# A nanobody against N-acetylglutamate synthase

The surface this nanobody covers has three parts: a helical face with aromatic and basic side chains, a stretch of strands with aromatic and charged groups, and a serine-rich loop. It belongs to a GNAT-family N-acetylglutamate synthase from Cyclobacteriaceae.

Target sequence: MNSQLSLPNNSLRLINHFEPGDVGGIIALHGKHYYEEFGFGLGFEKYVARTFAEFVSQFQEGKDQVWIAKAGEDIKGCIALVHRDAQTAQLRYFITRPDYRGRGLGKQLFQLCMDHICMRGYSRAYLWTSANLTTAAGLYRKAGFQKTEERHSSSFGVAMVEQKYIWEATRR

Starting nanobody: EVQLVESGGGLVQAGGSLGLSCSASGLTFSEYAMGWYRQAPGKQREFVARIESDGVTYYADTVKGRFTISRDNAKNTVYLQMNSLKPEDTAVYYCSSSLFLQDPYWGQGTLVTVSS

Predicted complex (target, then binder):
Amino acid sequence: MNSQLSLPNNSLRLINHFEPGDVGGIIALHGKHYYEEFGFGLGFEKYVARTFAEFVSQFQEGKDQVWIAKAGEDIKGCIALVHRDAQTAQLRYFITRPDYRGRGLGKQLFQLCMDHICMRGYSRAYLWTSANLTTAAGLYRKAGFQKTEERHSSSFGVAMVEQKYIWEATRR
Amino acid sequence: EVQLVESGGGLVQAGGSLGLSCSASGLTFSEYAMGWYRQAPGKQREFVARIESDGVTYYADTVKGRFTISRDNAKNTVYLQMNSLKPEDTAVYYCSSSLFLQDPYWGQGTLVTVSS
Repeated sequence: MNSQLSLPNNSLRLINHFEPGDVGGIIALHGKHYYEEFGFGLGFEKYVARTFAEFVSQFQEGKDQVWIAKAGEDIKGCIALVHRDAQTAQLRYFITRPDYRGRGLGKQLFQLCMDHICMRGYSRAYLWTSANLTTAAGLYRKAGFQKTEERHSSSFGVAMVEQKYIWEATRR
Repeated sequence: EVQLVESGGGLVQAGGSLGLSCSASGLTFSEYAMGWYRQAPGKQREFVARIESDGVTYYADTVKGRFTISRDNAKNTVYLQMNSLKPEDTAVYYCSSSLFLQDPYWGQGTLVTVSS
């Protein structure tokens, strides 16, 4: 989907590919958001910089996908789909700016990704998240994801409860 | 490709000690949290110990004070020192590695048998 999509207030455009500056912008969005909301320091931003750059360098056209919401050149949210195998996709890098929270952006990005998962015929999808992200957990549960794993961690010096959510297609 | 290879399992008398190790390849070891899980026959796999990339450790209550997890980033190896072993510690022990918010990788397991 390479055309601008209609979003609330028409101030945002949606793209499904990377433009120059987007990789850095997504890394910065994660670094700032996680610091501001959870106290993650530069160790987390370095981690995201490495892992996201790896995802981008290994990006498989026709299998992996990204959706990025922008106001001008400013990234306001994104979500990525990682192709794991013919039956399984993983959702990653799902984030919206705090000042866009509660405006439907996260729900729209999530729905675009889920529509793509269904259209491509994946039978399973999964994601990892933190218990501290209760708003996003509601989206997952309403879409039929179920929490299947938890683990405690103190990655980057912040105590967290990491959670795995799994969705399965309702195919007979 | 990521590979985790456990070693050090075997038969030991109750009250004895045994050291396990796990060599990792195909990953940037210093960035991973490493852990040990175990599965006794007919039981679910259970958490034993975890060591974060920065050295912070966690233990299951059933092993606290008896088991010590440690890591050597230069050797890409995680260790589990098991002291004061009990028959209840008999299980296949699995090495795990994970990054924040990602699926863990698993080793093949090594059998520890503690005889009474």

Every structure and outcome here is a model's prediction, untested by experiment. Each variant is built on the parent, the best design so far, and compared with it. Numbering is sequential along each chain, with no antibody scheme. Mutations are always in the binder, and both chains have an R50.

## CDR3 and its surroundings

The first variant combines R50K, E52Q, L99F and L101F. In CDR2, binder R50 sits near the like-charged target R151, and E52 hydrogen-bonds to the target's S154 backbone. In CDR3, L99 rests on target Y47, and L101 on target W128, T129 and E162. Predicted binding is greatly weakened. No reliable pose emerges, so crowding by the new rings is only a guess.

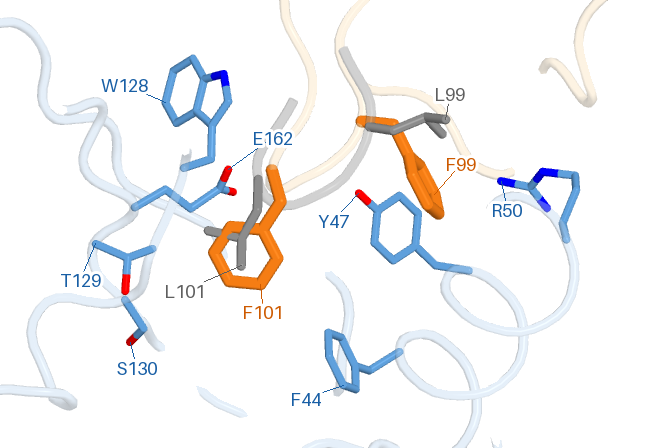
L101F and L99F near target Y47, W128 and E162, with old side chains gray, new ones orange and target residues blue. The close-ups each come from a single predicted structure, whose polar contacts are dashed; the text follows the consensus of the predictions, so the two can differ.

Next come L99V, L101E and Q102N. Besides the leucine contacts, these alter Q102, which hydrogen-bonds to target Y47 and lies against target R92. The variant loses to the parent on predicted affinity. Its placement is uncertain, though a glutamate at 101 could be repelled by target E162.

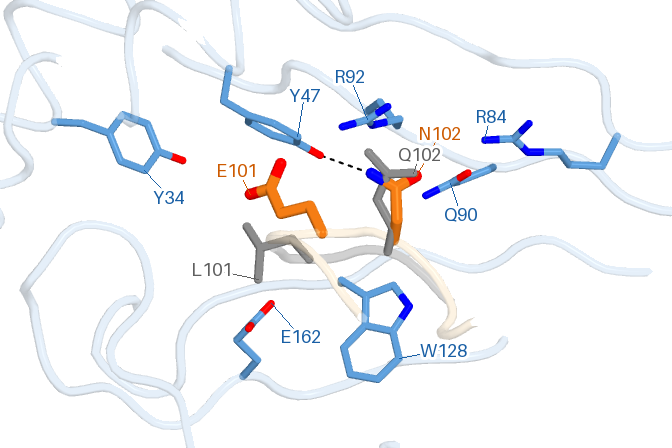
L101E and Q102N with target Y47, R92, W128 and E162.

E31D, F100Y and D103Y change the CDR1 salt bridge to target R50, a ring nestled among target F40, F44, Y47 and F156, and an aspartate bonded to target Y126, W128 and K164. Modelled binding deteriorates sharply, leaving no dependable pose. Tyrosine cannot replace the charge pairing with target K164, which may contribute.

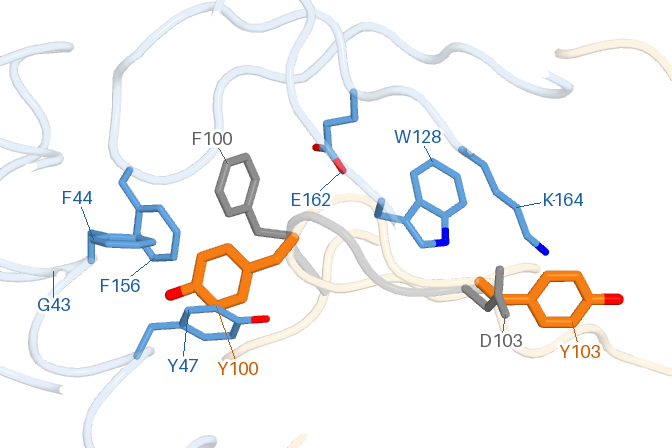
F100Y and D103Y, laid onto the parent's pose, with target F44, Y47, W128 and K164.

E52R, F100Y and L101I alter the contacts with target S154, the aromatic cluster and W128, respectively. The predicted hold is far looser, and the binding mode is unresolved. F100Y has now appeared in two losing variants, but never alone.

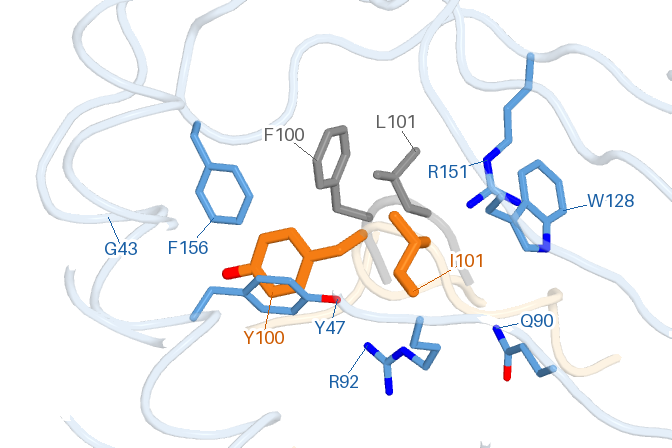
F100Y and L101I, laid onto the parent's pose, with target Y47, W128 and F156.

R50L and L99I replace the arginine near target R151 and the leucine on target Y47. Computed binding is much weakened, with no trustworthy structure. Removing a like-charge pairing is evidently not enough here, and isoleucine's branch near the backbone may fit differently from leucine's.

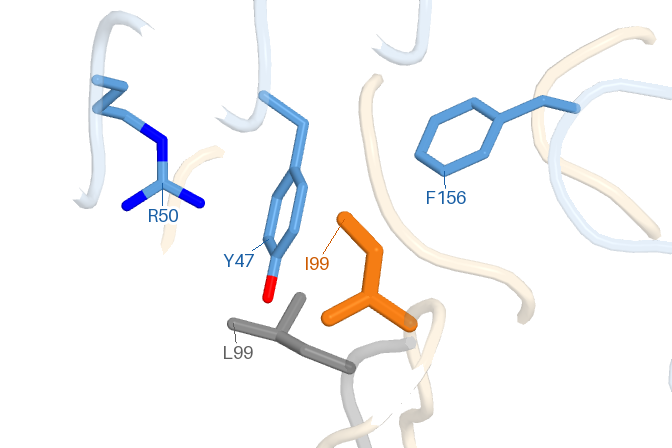
L99I beside target Y47, R50 and F156.

E52D, S98T, F100G and Q102E shorten the acid at target S154, enlarge a serine grazing target R151, remove the ring from the aromatic cluster and charge the glutamine beside target R92. This variant wins on predicted affinity and becomes the parent.

E102 now forms a salt bridge with target R92. D52 adds hydrogen bonds to target S154 and S155, and binder R50 engages target S153 and S155. T98 still only grazes target R151, while G100 bonds to it through the backbone. Better polar pairing and glycine's flexibility may outweigh the lost ring, although no mutation is isolated.

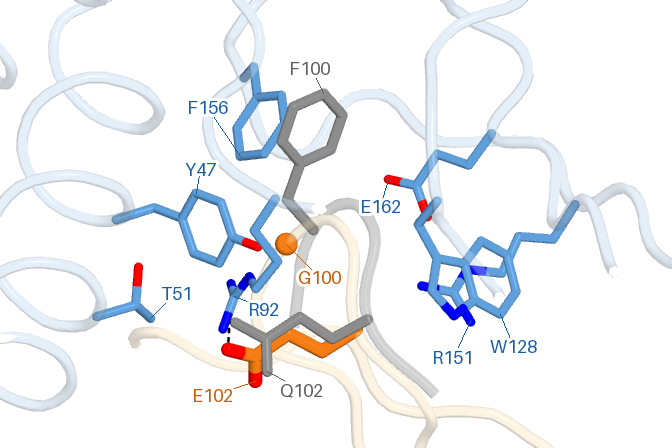
F100G and Q102E with target Y47, R92, R151 and F156.

## CDR2 and CDR3 across the loop and strands

R50D, Y58S, G100M and P104Y follow. Binder R50 and Y58 both lie along target H152 and S153, G100 bonds to target R151, and P104 brushes it. Predicted binding deteriorates badly. With no credible pose, lost loop contacts and bulk at 100 both remain possible causes.

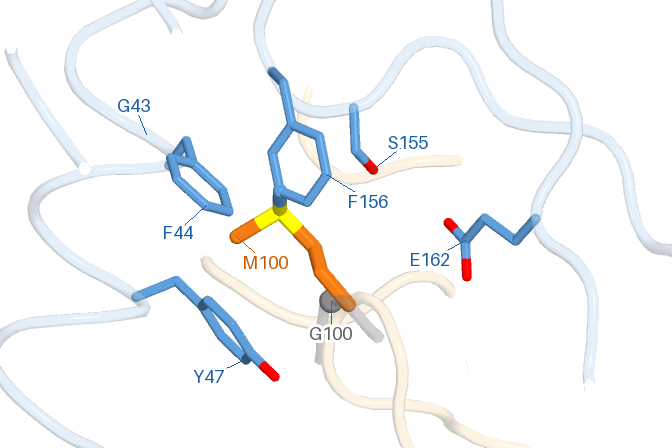
G100M with target F44, Y47 and F156.

R50Y and L99S replace the arginine bonded to target H152, S153 and S155 and the leucine lying against target Y47 and R50. The modelled hold is looser. Y50 keeps the serine bonds and S99 hydrogen-bonds to target R50, but the binder loses E31's salt bridge and some of D52's loop bonds. Serine's new bond probably does not repay these losses and the missing leucine surface.

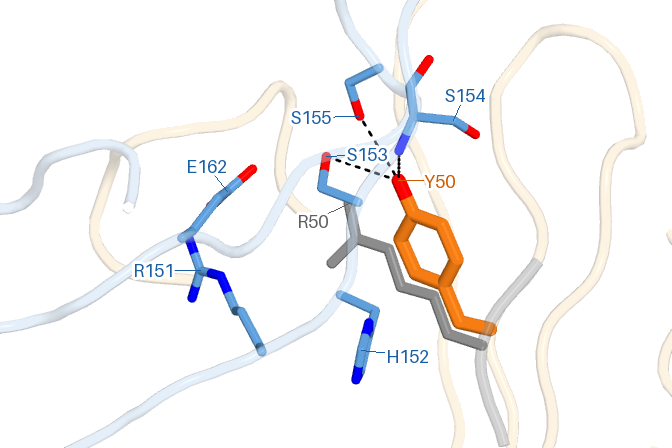
R50Y beside target H152, S153, S154 and S155.

L101M and E102L change a leucine now touching target F156 and E162 and the glutamate paired with target R92. Predicted binding is severely weakened. The pose is undetermined, but leucine at 102 would deprive that arginine of its acidic partner.

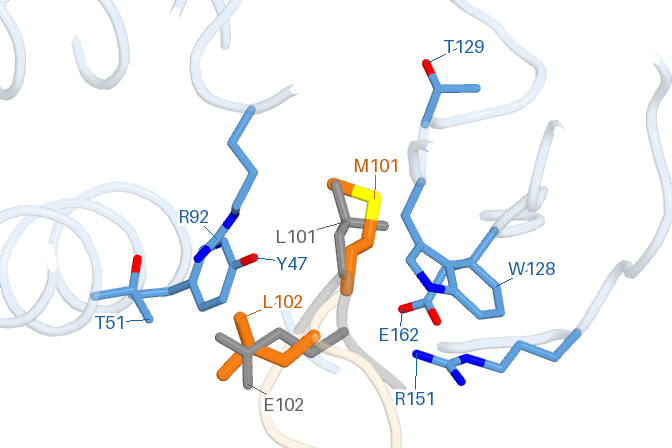
L101M and E102L with target Y47, R92, W128 and E162.

Y58T, T98S and P104E replace the ring on target H152 and S153 and residues at the fringe of target R151. The variant loses heavily on computed affinity and cannot be placed reliably. Y58 has the most contact to lose, making it a plausible, unproven cause.

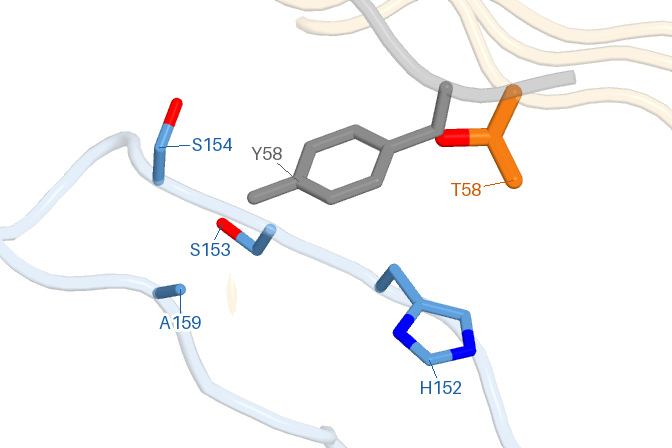
Y58T beside target H152, S153 and S154.

E31Y, R50M, L99W and E102Y alter the salt bridges to target R50 and R92, the arginine along the serine loop and the leucine on target Y47. Expected binding deteriorates steeply, without a settled pose. Trading charged groups for bulky neutral ones probably suits this basic surface poorly.

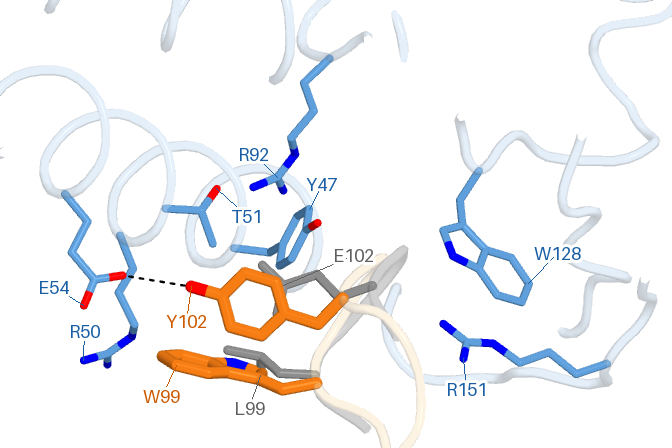
E102Y and L99W with target Y47, R50 and R92.

R50N, D52H and G100R change residues bonded to target S153 through S155, plus the glycine at target R151. The predicted hold is much looser. No convincing complex forms, though histidine may not reproduce aspartate's bonds, and arginine would bring a positive charge to the aromatic cluster.

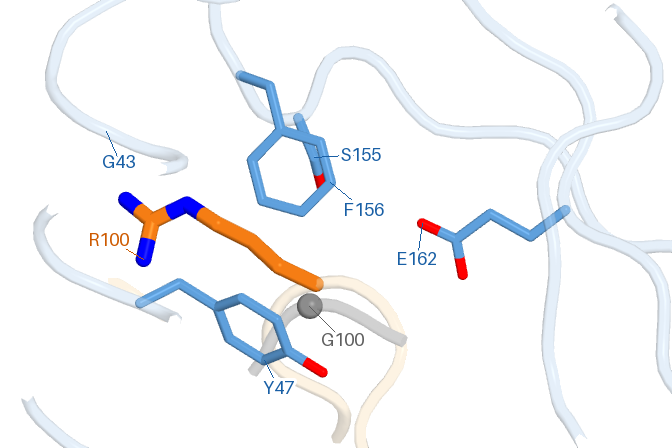
G100R with target Y47, S155, F156 and E162.

## The helical face and the serine loop

V56S and L99V shrink the side chains resting on target S154 and on target Y47 and R50, respectively. Modelled binding is weakened. S56 gains a hydrogen bond to target S154, but V99 hardly reaches the helix, E31's salt bridge disappears, and binder R50 leaves target S153. Valine is probably too short to do leucine's job.

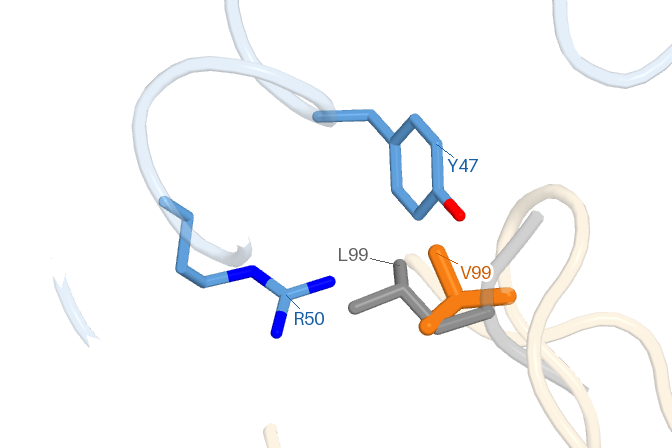
L99V beside target Y47 and R50.

E31D and G55R shorten the acid paired with target R50 and replace a glycine with no lasting target contact. The variant wins on predicted affinity and is the new parent. D31 pairs with target K46 as well as R50, while R55 remains unengaged. The shorter acid seems better placed between these bases, though an indirect effect of G55R is possible. E31D also appeared in an earlier losing variant, so a mutation's companions matter.

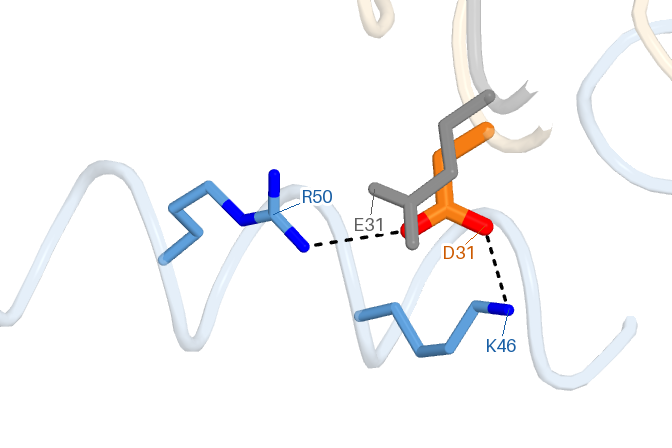
E31D with target K46 and R50.

R50F, V56F and L101F put rings in place of the arginine along target S153, the valine on target S154 and the leucine among target Y47, W128 and F156. Computed binding deteriorates drastically. The complex is too uncertain to interpret, but phenylalanine cannot supply arginine's side-chain hydrogen bonds and may crowd the other sites.

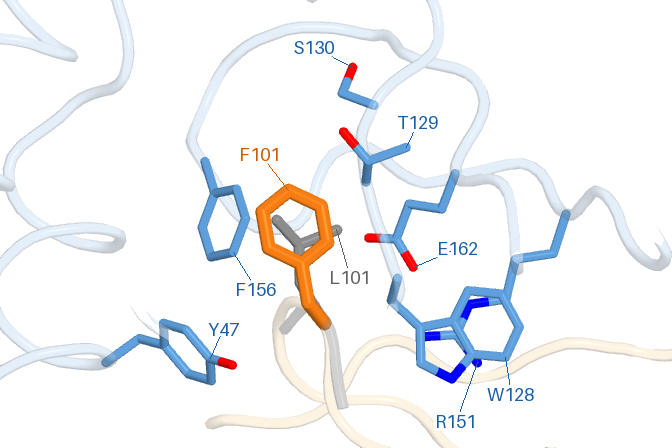
L101F with target Y47, W128, F156 and E162.

D31I, D52E, V56N and L101M change the acid between target K46 and R50, the residues flanking target S154 and the leucine beside target Y47 and W128. The predicted hold is far looser. I31 makes no lasting contact, E52 retains only the backbone bond among D52's hydrogen bonds, and N56 scarcely meets target S154. M101 keeps the strand contacts but loses target Y47. The combined loss of charge pairing and loop bonds is a likely explanation.

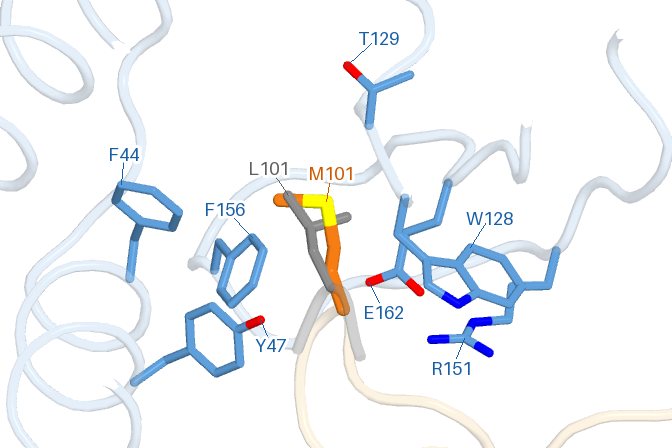
L101M with target Y47, W128, F156 and E162.

A33M, D54R and V56T replace an alanine skimming target S155, an aspartate hydrogen-bonded to target S154 and the valine against that same serine. Predicted binding improves, and these mutations are kept.

M33 reaches target S153. R54 lies along target S155 and G157 and bonds to the backbone of S154 and G157. T56 hydrogen-bonds to target S154, and binder S53 to target S155, while binder R50 shifts from target S153 to rest against R151. Fuller coverage of the loop probably helps, with credit shared among the mutations.

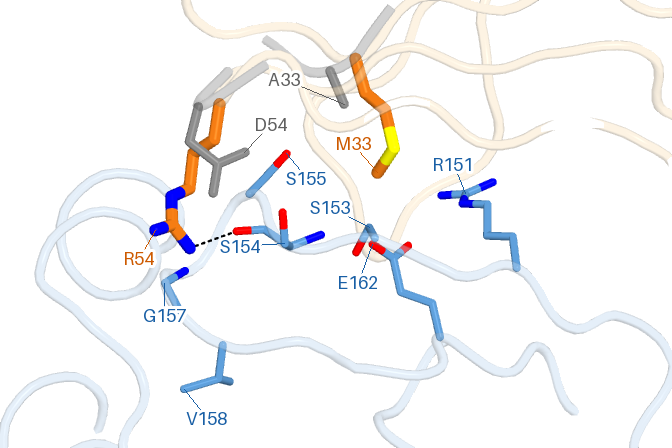
D54R and A33M with target S153, S154, S155 and G157.

## The whole interface

That variant is the best overall, carrying E31D, A33M, E52D, D54R, G55R, V56T, S98T, F100G and Q102E. It is predicted to bind far better than the starting nanobody, with a confidently modelled interface.

Final nanobody: EVQLVESGGGLVQAGGSLGLSCSASGLTFSDYMMGWYRQAPGKQREFVARIDSRRTTYYADTVKGRFTISRDNAKNTVYLQMNSLKPEDTAVYYCSSTLGLEDPYWGQGTLVTVSS

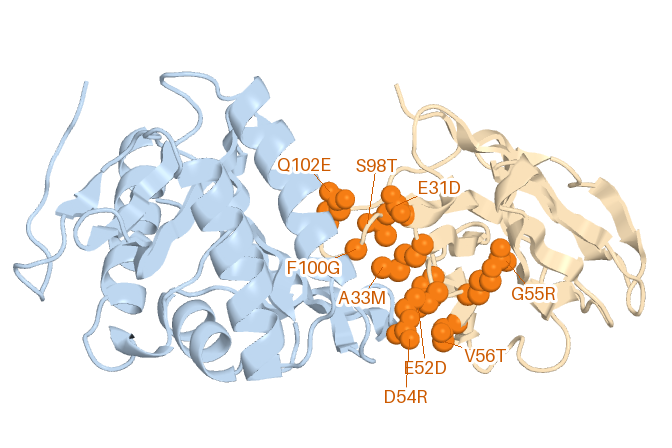
The final complex, with the target pale blue, the binder pale orange and side chains that differ from the start as orange spheres.

The predictions favor acids facing the target's bases: binder D31 at K46 and R50, E102 at R92, and D103 at K164. They favor leucine at binder 99, against target Y47, and at 101, among target F44, Y47, W128 and F156, with glycine between them.

Along target H152 through G157, they favor hydrogen-bonding side chains, namely binder R50, D52, S53, R54, T56 and Y58, supported by the nonpolar M33.

The changes to avoid are removing those acids, shrinking Y58, and replacing binder R50 or either leucine, since every variant that does so loses in the predictions. Because mutations always come in groups, these preferences are inferences about combinations, and no single position is proven essential.